# Antibody substitutions at the helix and strand surface of UPF0102 protein CMQ46_13215

The binder covers a surface of UPF0102 protein CMQ46_13215, from Gammaproteobacteria, that runs from a largely polar helix across a neighbouring strand to an acidic loop and the end of another helix. It is an antibody Fv. All structures and outcomes here are model predictions, not experimental results.

Target sequence: MKPADRRQAGHQLESLAASWLDQQGLQLVQQNFYCRVGEIDLIMMDEDTVVFVEVRFRSRTSFVDPISSINRKKQQRIIKTALYYLQRNKISNSARCRIDVLGISSASAGNYQFEWIKNAIQT

Starting design: VH: EVQLVQSGAEVKKPGESLNISCKASGYSFRKDNIAWVRQLPGKGLEWMGIIFLIPNVIRYSPSFQGQVTISADKSISTAYLQWRSLKASDSAVYYCARLHPKNPSLDLWGRGTLVTVSS VL: QSVLTQPPSVSGAPGQRVTISCAGSSSINLEYNNVYWYQQLPGTAPKLLIYGNNKRPSGVPDRFSGSKSGTSASLAITGLQAEDEADYYCQSSDHSSNELVVFGTGTKVTVL

Folding the sequences together gives this model.
């Protein structure tokens, strides 16, 4: 698979995740936030709570839960990036936030299955 | 009464700047997400962008990125739409609307601001 | 690009039923995105009519109903009345094109 094809497939997957989470009552604020310390796939609102979402695609042959697929070093980068986002945007210390993980796996006939773990990565 | 109150109609010339406003009345503005929508004469609705007040993030429609500036002042419950240099093609009605807290619907609308840009 | 296609106009006599279609494109798959509907009476701001594909806000008459099947959505107006003469817009999202809000092309309903 060409590098551009992988990047396009990753973007399509993240957009699908945003659509699915929208149907669950979240609102997409921002995709693909980058800074020097890391990246966040999706930033969403759950009413007044800022939700940082890590999107993980799992193959059909894997039954590992989505948080187990994220090594500790990656989790630390996600936490640091989320904290940087809060500081950069001067979000109040009283504002609620959390870090969720959304696992997406392929199912039969090109369908997808979703496993949403709220507050999956804690500081 | 809960409402969004928009500033009055504007008549401008090409090249002039403009700032139009949208003020929340009858409730707290601090948690709202405010969208701006353009309607060209005889045409449909076009989403321009939104400000998310809690994370203080502005998200523009790709078609309007760099064309306008969206901002808000929470202390006076007011959102703004600004042009640095108007074009005749900016003649339209501009609506502000509140994004529903649980879905991407627009459940409360201002009455609109008519902007006319002509020589 | 991100386009939700609606018929330009529909018409009906008082008491009749009219439907307005809303079709996604290759860039907007309505199977994965909720659909919302707005009514815009002449000279007024739009008003939310249907949310979450088929739900009515308080104060919207039950003669307005929404539905979604696959990649297409529909608004039905039964018992058509003179005050229903307006423009109607569907709305959804296209997150792949960074468009939180995408409006349909609009449909003018005329009461004969």
């Amino acid at each position: 698979m060409k590098p551009a094809d992988r990047r396009q497939a990753g973007h399509q997957l993240e957009s699908l995740a945003a659509s699915w989470l929208d149907q669950q009552g979240l609102q997409l604020v921002q995709q693909n936030f980058y800074c020097r310390v890391g990246e966040i796939d999706l930033i969403m609102m759950d009413e007044d709570t800022v939700v940082f979402v890590e999107v993980r695609f799992r193959s059909r042959t894997s039954f590992v839960d989505p948080i187990s697929s994220i090594n500790r070093k990656k989790q630390q980068r996600i936490i640091k990036t989320a904290l940087y986002y809060l500081q950069r945007n001067k979000i109040s210390n009283s504002a609620r936030c959390r870090i969720d993980v959304l696992g997406i796996s392929s199912a039969s006939a090109g369908n997808y299955q979703f496993e949403w773990i709220k507050n999956a990565i804690q500081t | 009464e809960v409402q969004l109150v928009q500033s009055g109609a504007e008549v401008k010339k090409p090249g002039e700047s403009l700032n139009i406003s949208c003020k929340a009345s009858g409730y707290s503005f601090r948690k709202d997400n405010i969208a701006w929508v353009r309607q060209l004469p005889g045409k449909g609705l076009e989403w321009m962008g939104i400000i998310f007040l809690i994370p203080n993030v502005i998200r523009y429609s790709p078609s309007f990125q760099g064309q306008v500036t969206i901002s808000a002042d929470k202390s006076i419950s007011t959102a703004y739409l600004q042009w640095r240099s108007l074009k005749a093609s900016d003649s339209a009605v501009y609506y502000c609307a509140r994004l529903h807290p649980k879905n991407p619907s627009l459940d409360l609308w201002g009455r609109g601001t008519l902007v006319t840009v002509s020589s | 690009q991100s386009v939700l296609t609606q018929p330009p106009s529909v018409s009906g006599a008082p008491g009749q039923r009219v439907t307005i279609s809303c079709a996604g494109s290759s860039s907007i798959n309505l199977e994965y995105n909720n659909v919302y509907w707005y009514q815009q009476l002449p000279g007024t701001a739009p008003k939310l009519l249907i949310y979450g594909n088929n739900k009515r806000p308080s104060g919207v008459p039950d003669r307005f109903s929404g539905s979604k099947s696959g990649t297409s959505a529909s608004l039905a107006i039964t018992g058509l009345q003179a005050e229903d003469e307006a423009d109607y817009y569907c709305q959804s999202s296209d997150h792949s094109s960074n468009e939180l809000v995408v409006f349909g092309t609009g449909t003018k309903v005329t009461v004969l």

Heavy and light chain residues carry the prefixes H: and L:, and unprefixed residues belong to the target. Numbering is sequential along each chain rather than by an antibody scheme.

## 1. H:F52L

In CDR-H2, H:F52 rests against V29 on the target's strand. The H:F52L variant shows much poorer predicted binding and is set aside. Leucine still reaches V29, but H:I54 loses D48. The broader aromatic ring may support this loop in a way leucine cannot.

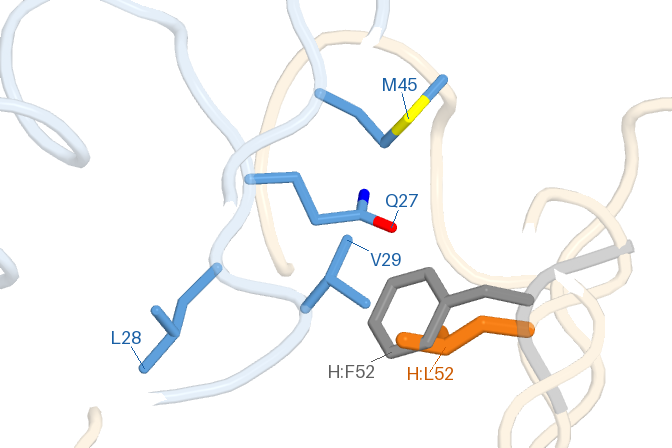
H:F52L near Q27, V29 and M45, with the old side chain gray, the new one orange and target residues blue. Here and below, any dashes link polar atoms that lie close in one sampled model; the discussion ignores those that don't recur across predictions.

## 2. H:V57P

H:V57, in the same loop, also lies against V29. Relative to the best design so far, still the starting one, H:V57P is predicted to make the Fv a far poorer binder. No reliable pose emerges. Proline removes a backbone NH and restricts the chain, which may distort the loop.

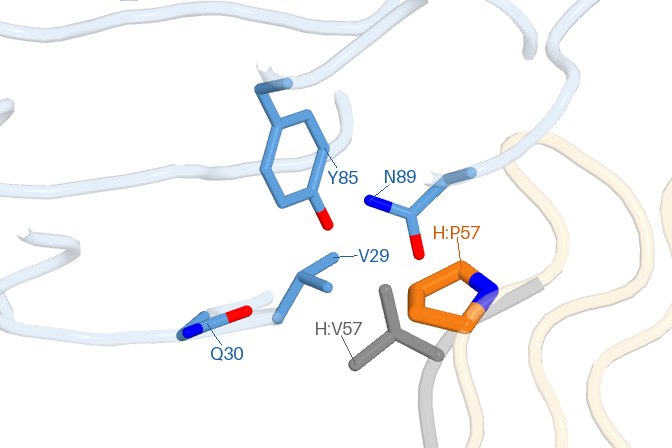
H:V57P near V29, Q30, Y85 and N89.

## 3. H:P101K + L:S96A

H:P101 in CDR-H3 only grazes Q27 and E47, while L:S96 in CDR-L3 hydrogen-bonds through its backbone to H11 and S15. The prediction classes this mutant as affinity-enhancing, and both substitutions are carried forward.

H:K101 forms a salt bridge with D48, and L:A96 keeps the backbone bonds, which need no hydroxyl. Charge pairing with the acidic loop is a plausible reason, though neither substitution is tested alone.

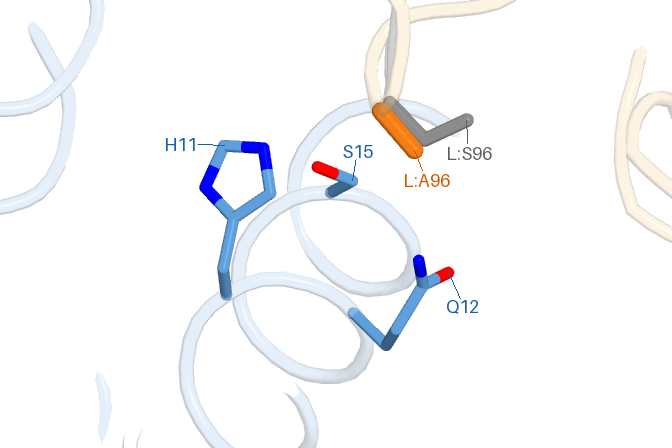
L:S96A beside H11, Q12 and S15.

## 4. H:H100D + L:A96S

Both old residues hydrogen-bond through the backbone, H:H100 to Q27 and L:A96 to H11 and S15. What the pair does to predicted binding is leave it about as is, and neither is kept.

H:D100 retains the Q27 bond, L:S96 bonds only to S15, and H:K102 loses its salt bridge to E47. Side-chain identity probably matters less where the backbone makes the contact.

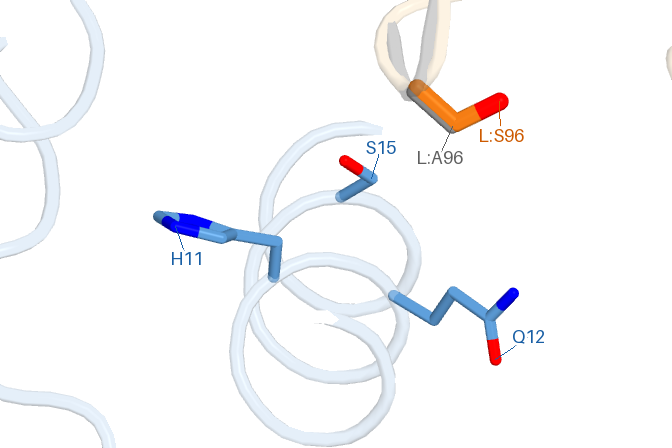
L:A96S beside H11, Q12 and S15.

## 5. H:K102S + L:E31Q

H:K102 touches G25 and forms a salt bridge with E47, while L:E31 in CDR-L1 skims Q23 and N111. Taken together, the substitutions appear binding-neutral in the model and are not retained.

H:S102 keeps only G25, L:Q31 gains a hydrogen bond to N111, and L:Y32 loses its bond to Q23. Either the E47 bridge contributes little or the new bond offsets the losses.

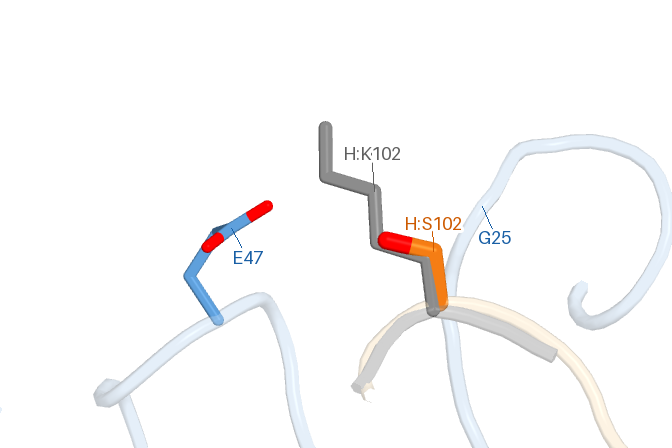
H:K102S next to G25 and E47.

## 6. H:R59Y + L:E31T

H:R59 in CDR-H2 now only brushes L28 and V29, as L:E31 does Q23 and N111. This variant shows much poorer predicted binding and is dropped.

H:Y59 hardly engages V29 and Q30. L:T31 gains a backbone bond to Q23, but those from H:N103 to Q27 and L:A96 to S15 disappear. The damage may be indirect, and it cannot be assigned to either substitution.

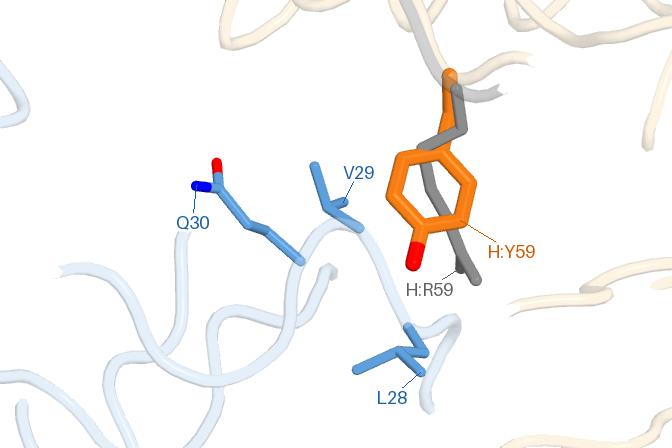
H:R59Y alongside L28, V29 and Q30.

## 7. L:N33S + L:H95R

L:N33 in CDR-L1 hydrogen-bonds to S19. L:H95 in CDR-L3 lies over S15, A18, S19 and L28 and hydrogen-bonds to D22. Relative to the best design so far, the pair makes a far poorer predicted binder and is discarded.

L:S33 scarcely reaches S19, and L:R95 gives up S19 and D22 while reaching Q31. Backbone bonds to H11, Q23 and Q27 also go. Both substitutions may loosen the hold on the helix.

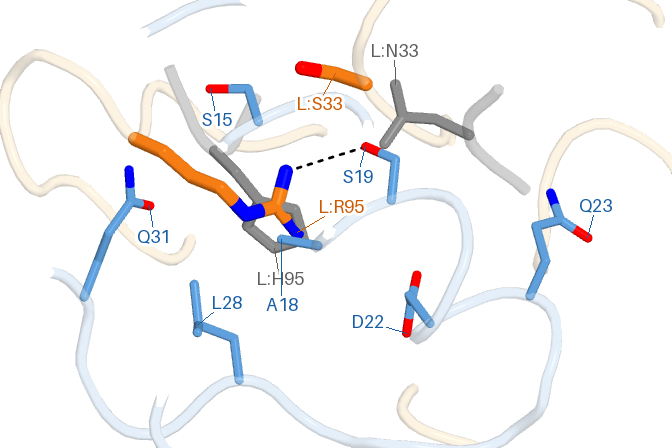
L:N33S + L:H95R among S15, A18, S19, D22, L28 and Q31.

## 8. H:V57I

H:V57 contacts V29, and isoleucine lengthens it by a carbon. Taken on its own, H:V57I appears to disfavor binding in the model, so valine stays.

H:I57 reaches I91 as well as V29, but the pose shifts, and H:P55 trades V29 and Y85 for M45. The extra bulk seems to displace the loop from a snug fit.

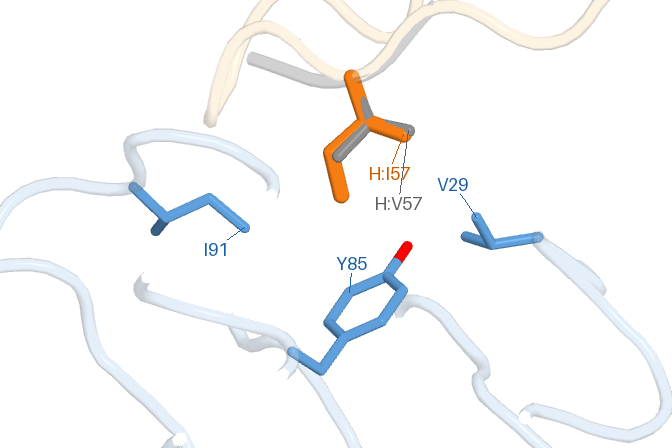
H:V57I near V29, Y85 and I91, with the old binder laid onto the new pose.

## 9. H:P55D

H:P55 in CDR-H2 nestles among V29, Y85 and I91. The prediction classes H:P55D as strongly affinity-reducing, and proline is kept. The mutant has no dependable pose from which to read contacts. Aspartate would probably pay heavily to shed water in this hydrophobic patch, and the loop may also miss proline's rigidity.

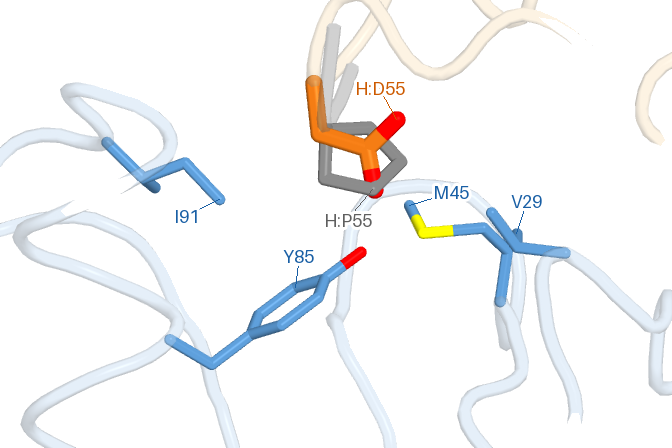
H:P55D laid onto the earlier design's pose, near V29, M45, Y85 and I91.

## 10. H:L99N + L:L100F

H:L99 in CDR-H3 leans on Q27, and L:L100 in CDR-L3 just reaches L28. What these substitutions do to computed binding is leave it roughly unchanged, and neither is adopted.

H:N99 hydrogen-bonds to Q27, and L:F100 covers Q27 and L28. However, H:H100 and H:N103 lose their backbone bonds to Q27, as does L:Y32 to Q23, so gains and losses may cancel.

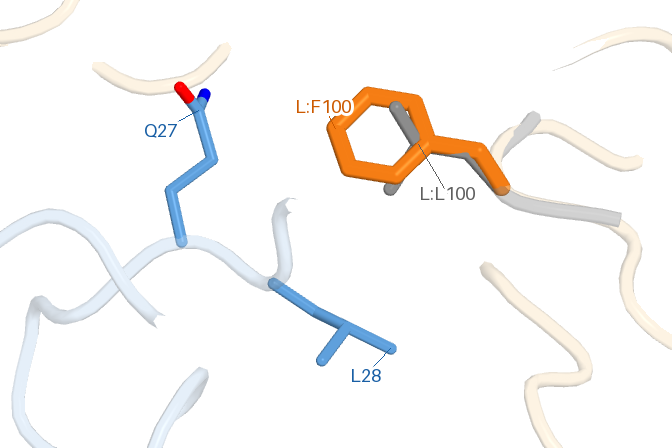
L:L100F beside Q27 and L28.

## 11. H:V57D + H:K101P

H:V57 sits against V29, and H:K101 pairs with D48. The variant shows poorer predicted binding and is not pursued.

H:D57 still touches V29 and hydrogen-bonds to Y85, while the restored H:P101 forfeits the salt bridge. Losing that bridge, placing a charge beside nonpolar V29, or both could account for the decline.

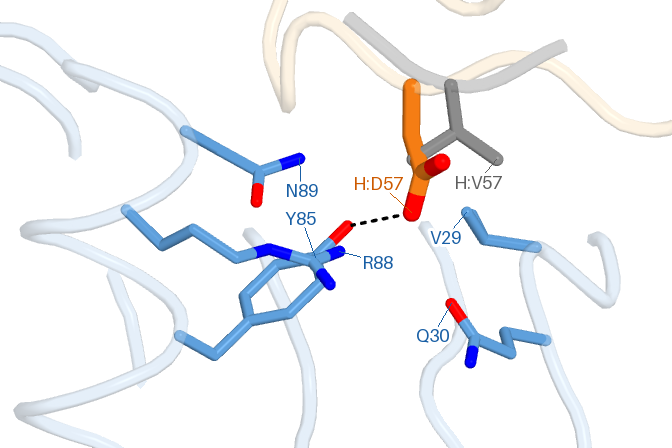
H:V57D near V29, Y85, R88 and N89.

## 12. L:H95F

L:H95 spans S15, A18, S19 and L28, with a hydrogen bond to D22. Relative to the best design so far, L:H95F makes the Fv a better predicted binder, and it is carried forward.

The phenyl ring lies against A18, S19, D22 and L28. H:R59 and L:N34 gain bonds to the backbones of V29 and D22, respectively, although the E47 salt bridge and the H:N103 bond to Q27 lapse. A larger nonpolar face over A18 and L28 seems worth more than histidine's hydrogen bond.

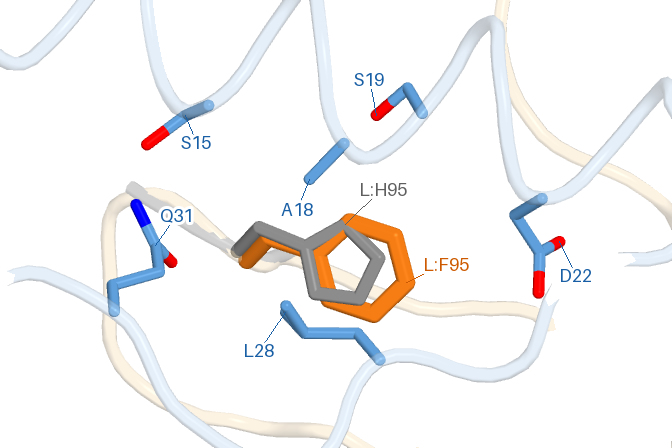
L:H95F among A18, S19, D22 and L28.

## 13. H:P104R + L:N98G

H:P104 in CDR-H3 rests on Q27, while L:N98 in CDR-L3 has no lasting target contact. Taken together, the substitutions appear to favor binding in the model, and both are kept.

H:R104 forms a salt bridge with D22, hydrogen-bonds to the backbones of D22 and G25, and lies along G25 and Q27. Elsewhere, H:K31 no longer rests against D48 and H:N33 loses its bond to Q27. Arginine plausibly suits the acid and exposed carbonyls at the helix end. L:G98 makes no steady contact either, but an effect on loop shape cannot be excluded.

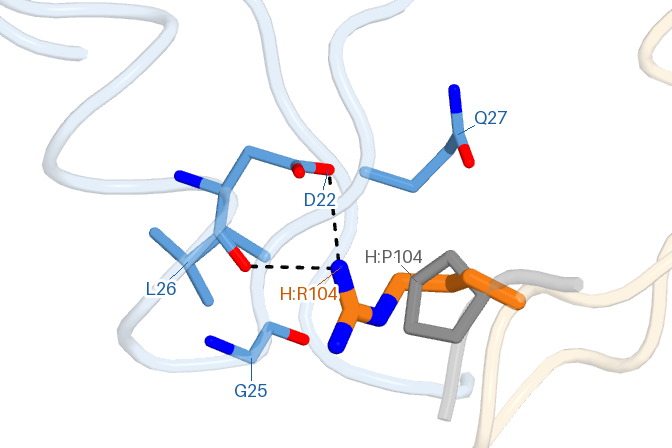
H:P104R beside D22, G25, L26 and Q27.

## 14. L:F95Q

L:F95 covers A18, S19, D22 and L28. The prediction classes L:F95Q as affinity-reducing, so phenylalanine stays.

Glutamine keeps all but D22, while L:N33 loses its bond to S19 and L:A96 its bond to H11. A flexible polar side chain probably braces the light chain against the helix less well than a ring, consistent with the earlier arginine mutant.

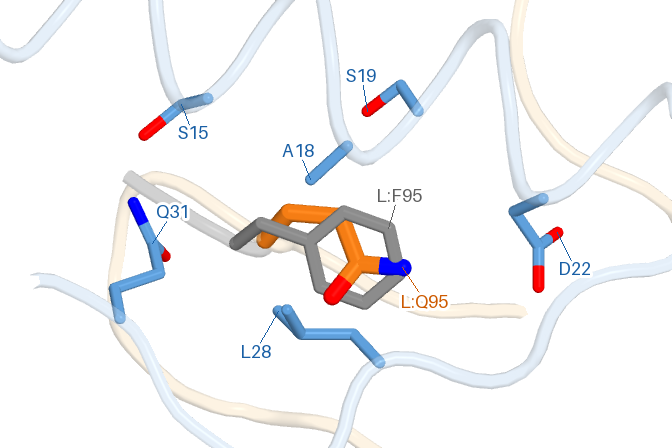
L:F95Q among A18, S19, D22 and L28.

## The resulting design

Mutant 13 is the best overall, carrying H:P101K + H:P104R + L:H95F + L:S96A + L:N98G. It is predicted to bind far better than the starting design, with a confidently modelled interface.

Final sequence: VH: EVQLVQSGAEVKKPGESLNISCKASGYSFRKDNIAWVRQLPGKGLEWMGIIFLIPNVIRYSPSFQGQVTISADKSISTAYLQWRSLKASDSAVYYCARLHKKNRSLDLWGRGTLVTVSS VL: QSVLTQPPSVSGAPGQRVTISCAGSSSINLEYNNVYWYQQLPGTAPKLLIYGNNKRPSGVPDRFSGSKSGTSASLAITGLQAEDEADYYCQSSDFASGELVVFGTGTKVTVL

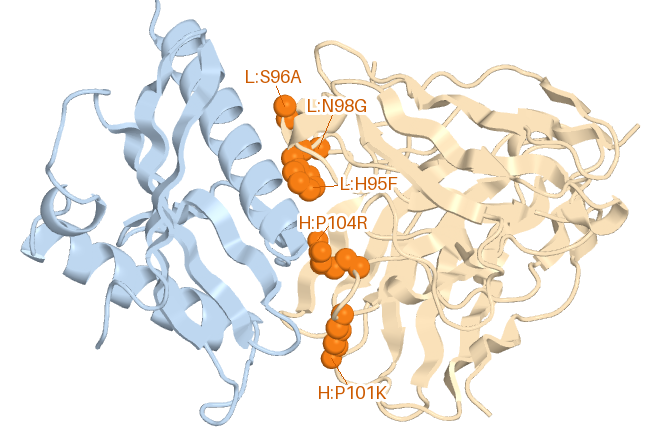
The whole final complex, with the target pale blue, the binder pale orange and side chains that differ from the start as orange spheres.

## What this target wants from a binder

The predictions favor a nonpolar aromatic ring at L:95, over A18, S19, D22 and L28, a preference supported by single substitutions. They also favor designs with arginine at H:104 facing D22 and lysine at H:101 facing D48, though each is tested only alongside another substitution.

Around V29, M45, Y85 and I91, they prefer the original hydrophobic CDR-H2, with aromatic H:F52, rigid H:P55 and compact H:V57. L:N33 and H:R59 supply hydrogen bonds that seem worth preserving, on weaker evidence.

The changes to avoid, by these predictions, are shrinking H:F52, enlarging or rigidifying H:V57, bringing aspartate into the hydrophobic patch, and placing a flexible polar residue at L:95. New contacts bring little expected gain when they come at the cost of existing backbone hydrogen bonds.